Client: The target is a carboxypeptidase family protein from Dyadobacter: MKRRQLLKLLGLASPTLLIAASCKEKLPTSPTIVTGKIIDEKGLPLEGAGLRLSGTNWKGFTPVPTFLSVTAESDKDGNYKLSQLIPKDTEVVSILSMATDKVPTGNQGYVPYVSRNNSFVPETAPVDIARENWGKTTTLNYQFIKQ

The starting nanobody, numbered sequentially along its chain, is: QVQLVESGGGLVQPGGSLRLSCAASGSDISLYPMGWYRQAPGKQRELVAHITRYGKTNYADSVKGRFTISRDNAKNTVYLQMNSLKPEDTAVYYCNEQRLYWDSNNQLQQKPTDSWGQGTQVTVSS

Consultant: Every structure and outcome here is a computed prediction, untested by experiment.

Client: What is the predicted binding consequence of swapping the binder's leucine 108 to asparagine?

Consultant: None. In CDR3, Leu108 rests against the target's Thr56, Pro63, Val64 and Pro65. Asparagine keeps Pro63 and hydrogen-bonds to Thr56, while binder Trp102 and Asn106 gain packing. These gains may offset the lost nonpolar contact. Leucine stays.

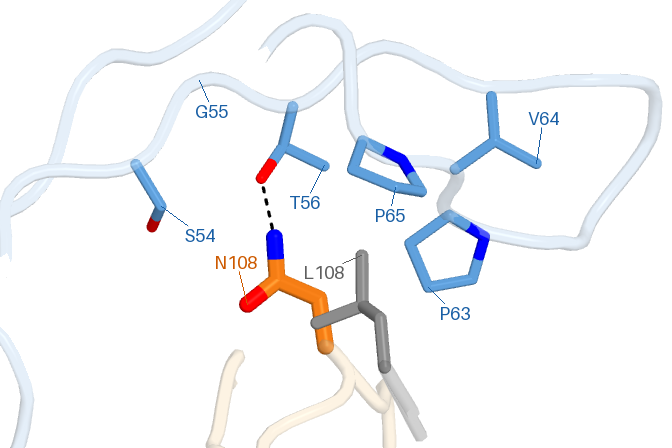
Leucine 108 to asparagine near target Thr56 and Pro63, with the old side chain gray, the new orange and target residues blue. These views use one predicted model apiece and draw its polar contacts as dashes; the discussion ignores those that don't recur across predictions.

Client: Does tyrosine 54 to glutamate, with tyrosine 59 to aspartate, make a weaker or stronger partner?

Consultant: Much weaker, by prediction. In CDR2, Tyr54 touches target Val92 and hydrogen-bonds to target Asp128. Glutamate puts a negative charge beside that aspartate, probably repelling it. Position 59 only grazes target Phe61 either way, though its share isn't isolated.

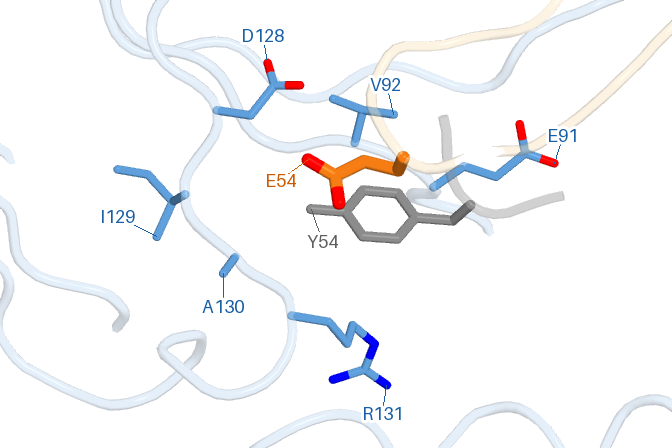
Tyrosine 54 to glutamate near target Val92 and Asp128.

Client: Would lysine 56 to arginine, plus glutamine 110 to phenylalanine, strengthen the grip?

Consultant: No, the modelled grip weakens greatly. Binder Lys56 hydrogen-bonds to the target's Asn57 and Trp58 backbone, and binder Gln110 to the target's Trp58 and Phe61 backbone. Arginine instead forms a salt bridge with target Glu91, and phenylalanine lies against target Trp58 and Pro63, apparently poor compensation for those bonds.

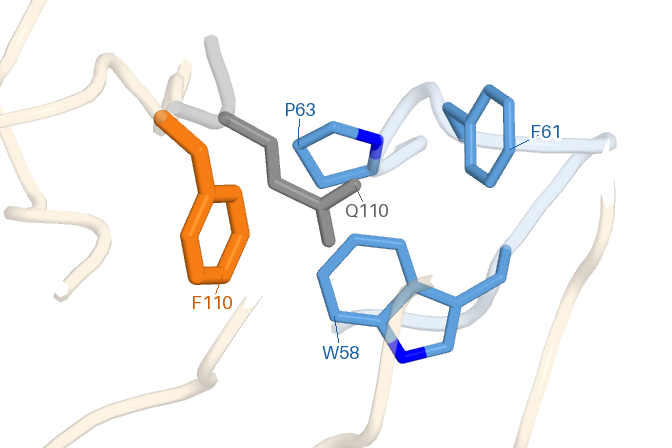
Glutamine 110 to phenylalanine near target Trp58, Phe61 and Pro63.

Client: Say we swap only lysine 56 to phenylalanine. Gain, loss, or no real change?

Consultant: A large predicted loss. This mutant can't be placed reliably on the target, so its contacts are unknown. A phenyl ring cannot supply lysine's hydrogen bonds, which may be the reason.

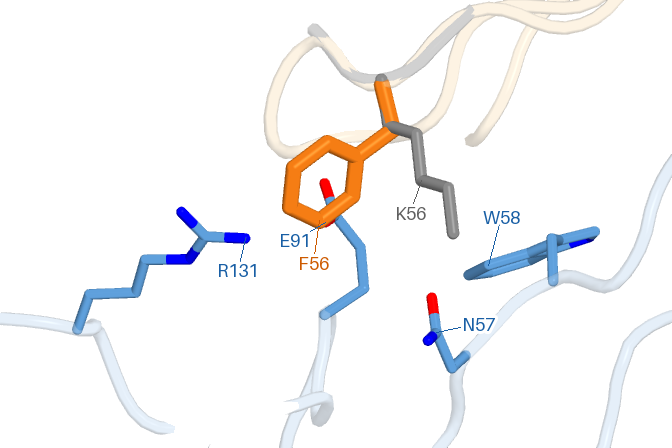
Lysine 56 to phenylalanine, overlaid on the earlier pose, near target Asn57, Trp58 and Glu91.

Client: Relative to the running best, is tyrosine 54 to lysine with leucine 100 to valine tighter or looser?

Consultant: Far looser, as computed, with no dependable binding arrangement to inspect. The swaps remove the ring beside target Val92 and shorten the CDR3 side chain touching target Trp58 and Pro63. Either could matter.

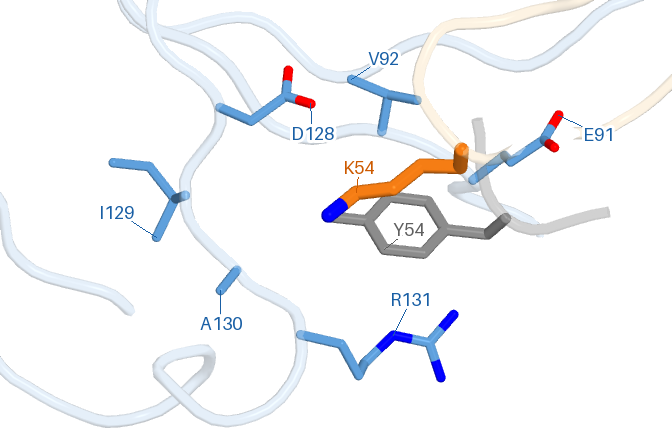
Tyrosine 54 to lysine near target Glu91, Val92 and Asp128.

Client: Briefly, what follows from tyrosine 32 to aspartate with tyrosine 54 to proline?

Consultant: A predicted decline. In CDR1, Tyr32 brushes target Ala125, whereas aspartate finds no lasting contact. Pro54 meets target Glu91 and Val92 but gives up Asp128, and binder Pro33 loses target Trp58. The loop may also tolerate proline poorly.

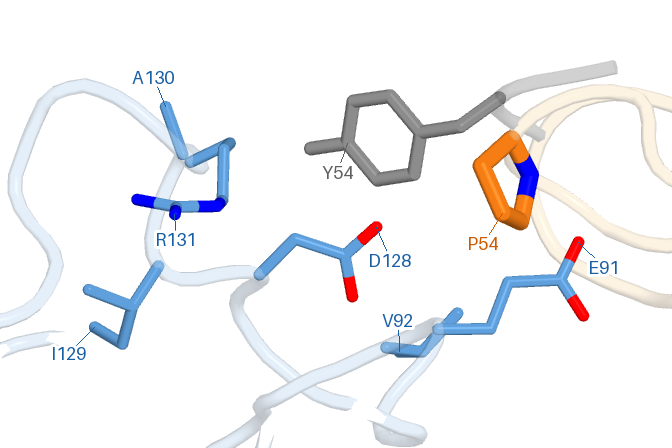
Tyrosine 54 to proline near target Glu91, Val92 and Asp128.

Client: Would asparagine 58 to valine strengthen the hold?

Consultant: No, it is expected to weaken it. Both side chains at this CDR2 position sit against target Gly60 and Phe61, but only asparagine hydrogen-bonds to the Gly60 backbone. That missing bond is the likely cost.

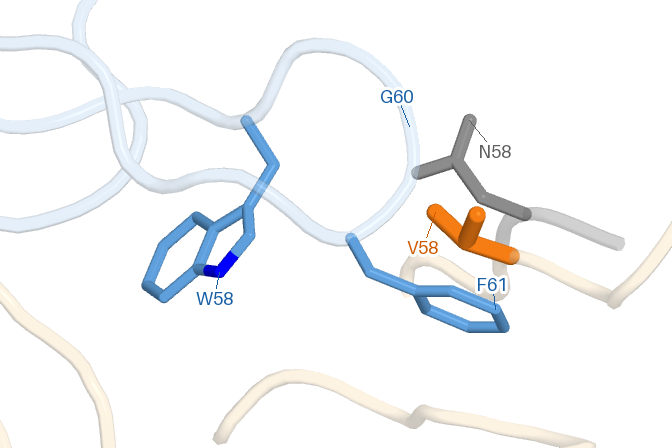
Asparagine 58 to valine near target Gly60 and Phe61.

Client: Suppose we change leucine 108 to proline. Gain, loss, or neither?

Consultant: A predicted gain, making this the running best. Proline lets go of target Thr56 but keeps Pro63, Val64 and Pro65. Binder Trp102 picks up target Leu96 and Pro126, and binder Gln110 settles against target Trp58, although binder Tyr54 loses its hydrogen bond. Proline restricts the backbone and may hold CDR3 in a suitable shape.

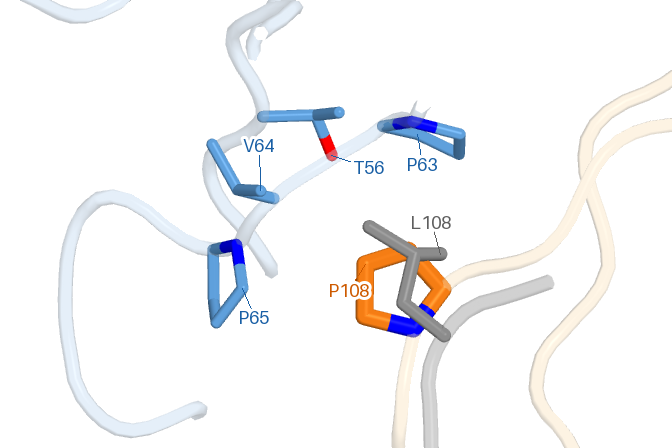
Leucine 108 to proline near target Pro63, Val64 and Pro65.

Client: Against that running best, is arginine 99 to lysine tighter or looser?

Consultant: Neither; predicted affinity is about equal. This CDR3 swap keeps the positive charge and turns a glancing touch on target Ala125 into packing. Binder Tyr54 regains its bond to target Asp128, without evident benefit. Arginine stays.

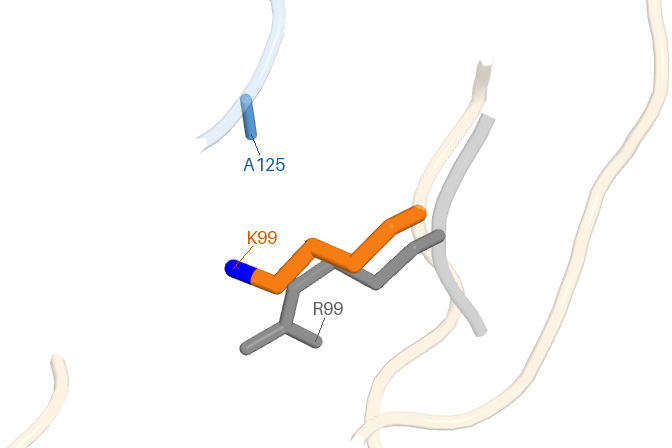
Arginine 99 to lysine near target Ala125.

Client: What is predicted for tyrosine 32 to glutamine with tyrosine 54 to phenylalanine?

Consultant: Decline. Gln32 has no stable target contact, and Phe54 leans on target Glu91 instead of Val92 and Arg131. Tyrosine's hydroxyl may help seat the ring in this charged patch, but the swaps aren't separated.

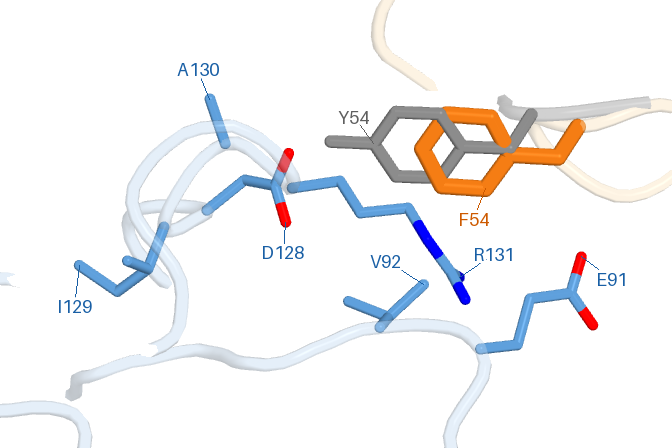
Tyrosine 54 to phenylalanine near target Glu91, Val92 and Arg131.

Client: Is the mutant with proline 33 to histidine and tryptophan 102 to tyrosine a weaker or stronger partner?

Consultant: Stronger, the predictions suggest, and both swaps join Pro108 in the running best. In CDR1, His33 touches target Trp58 as proline did. Tyr102 keeps target Ser54 and Pro126, loses Leu96, and hydrogen-bonds to Thr56 and Ser94. The smaller ring may fit these strands better, though neither swap can be credited alone.

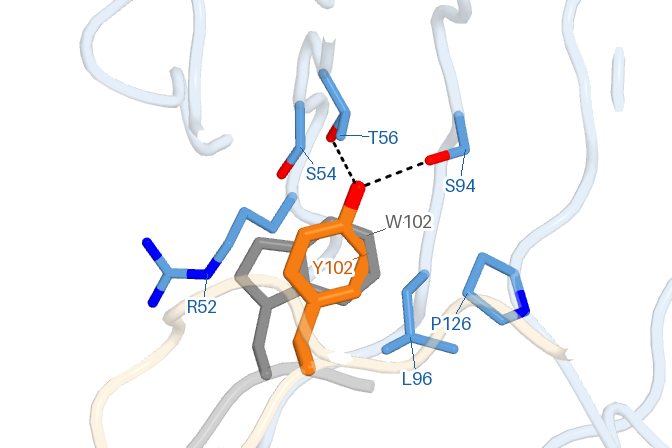
Tryptophan 102 to tyrosine near target Ser54, Thr56, Ser94 and Pro126.

Client: Would tyrosine 54 to leucine, with tyrosine 102 to arginine, strengthen the grip?

Consultant: No, the computed grip is far weaker. Leu54 touches target Asp128 without a hydrogen bond, and Arg102 reaches target Ser97 and forms a salt bridge with Glu123. The binder shifts, its His33 leaving target Trp58 and its Thr52 leaving target Glu91. The new contacts seemingly can't replace the old.

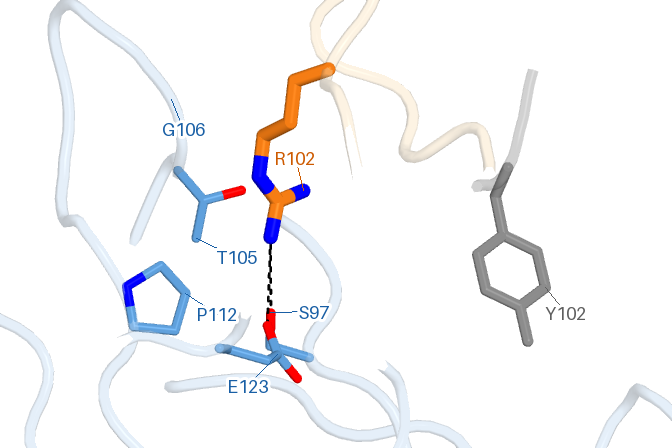
Tyrosine 102 to arginine near target Ser97 and Glu123, with the old binder overlaid on the new pose.

Client: Say we put arginine 99 to lysine into the current running best. Gain, loss, or no real change?

Consultant: No real change is predicted. Neither side chain keeps contact with the target here, which probably explains it. The swap isn't kept.

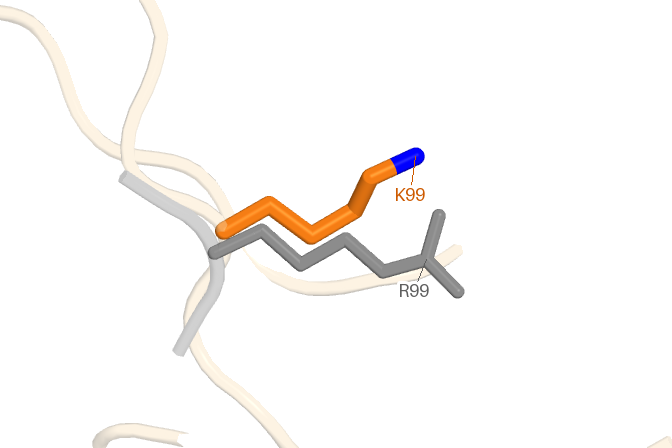
Arginine 99 to lysine, with no target residue near enough to draw.

Client: Is leucine 100 to isoleucine with asparagine 106 to glycine tighter or looser than the running best?

Consultant: Much looser, as modelled. Binder Leu100 spans target Thr56, Trp58 and Pro63, while isoleucine, branching nearer the backbone, reaches only Trp58. Glycine nearly abandons Asn106's contact with target Arg52, and binder Tyr102 and Gln110 lose contacts too. Altered shape, added flexibility or both may unsettle CDR3.

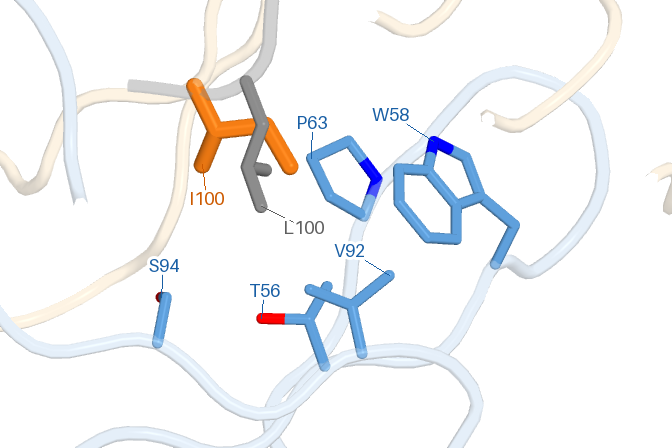
Leucine 100 to isoleucine near target Thr56, Trp58 and Pro63.

Client: How would you sum up tyrosine 102 to tryptophan with proline 108 to leucine?

Consultant: A steep predicted decline. Trp102 touches target Arg52, Ser54 and Leu96 but loses Thr56, Ser94 and Pro126. Leu108 only skims target Thr56 and Pro63, where proline also covers Val64 and Pro65. This mutant is the starting design plus His33, so histidine alone seems unable to sustain the gains.

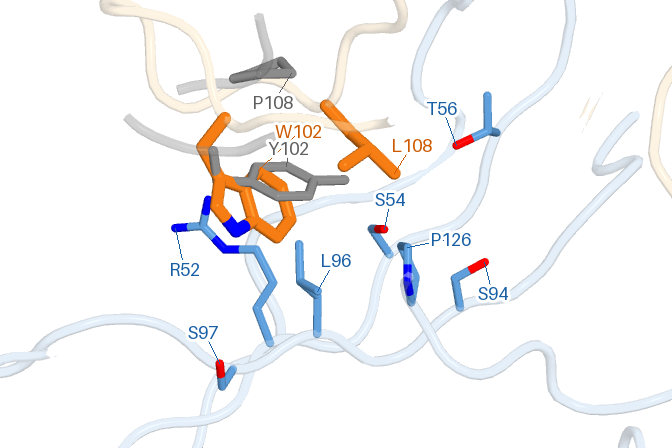
Tyrosine 102 to tryptophan and proline 108 to leucine, with target Arg52, Ser54, Thr56 and Leu96.

Client: Does arginine 99 to lysine with tyrosine 102 to phenylalanine make a weaker or stronger partner?

Consultant: Stronger, by prediction, and both swaps are kept. Lys99 still has no settled target contact and is neutral alone, so Phe102 is probably responsible. It nestles against target Ser54, Ser94 and Pro126 without tyrosine's hydrogen bonds. Ring fit seems to matter more than those bonds, which may not repay stripping water from the hydroxyl.

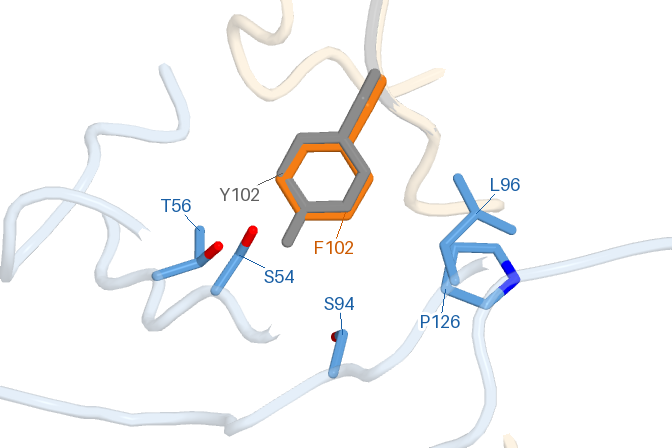
Tyrosine 102 to phenylalanine near target Ser54, Ser94 and Pro126.

Client: Which design is best overall?

Consultant: That last mutant, carrying His33, Lys99, Phe102 and Pro108. It has a confidently modelled interface and is predicted to bind far better than the start: QVQLVESGGGLVQPGGSLRLSCAASGSDISLYHMGWYRQAPGKQRELVAHITRYGKTNYADSVKGRFTISRDNAKNTVYLQMNSLKPEDTAVYYCNEQKLYFDSNNQPQQKPTDSWGQGTQVTVSS

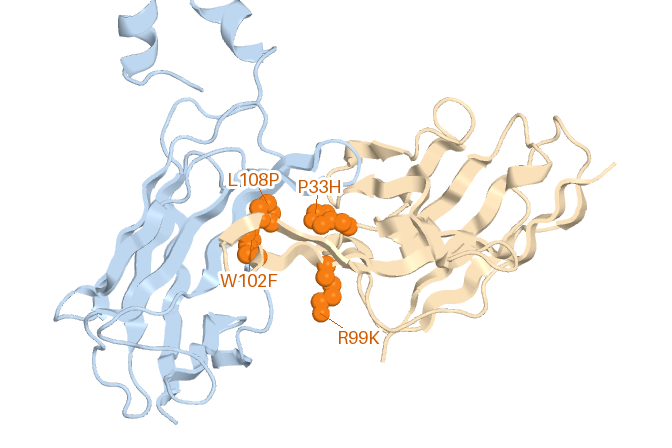
The final complex, with the target pale blue, the binder pale orange and side chains that differ from the start as orange spheres.

Client: What does this target want from a binder?

Consultant: The predictions favor covering target Trp58, Phe61 and Pro63, using binder His33, His50, Leu100 and Gln110, plus framework Leu47 and Ala60. In CDR3 they prefer proline at 108, against the target's Pro63 to Pro65 stretch, and a single aromatic ring at 102, ideally phenylalanine. Position 99 accepts arginine or lysine.

In CDR2 they favor keeping polar partners: Thr52 for target Glu91, Arg53 and Tyr54 for target Asp128, and Lys56 and Asn58 for the target's backbone.

They argue against nonpolar replacements at binder positions 56 and 58. On evidence from paired swaps only, they also discourage replacing Tyr54, particularly with an acid beside target Asp128, reshaping Leu100, or placing arginine at 102, glycine at 106 or phenylalanine at 110.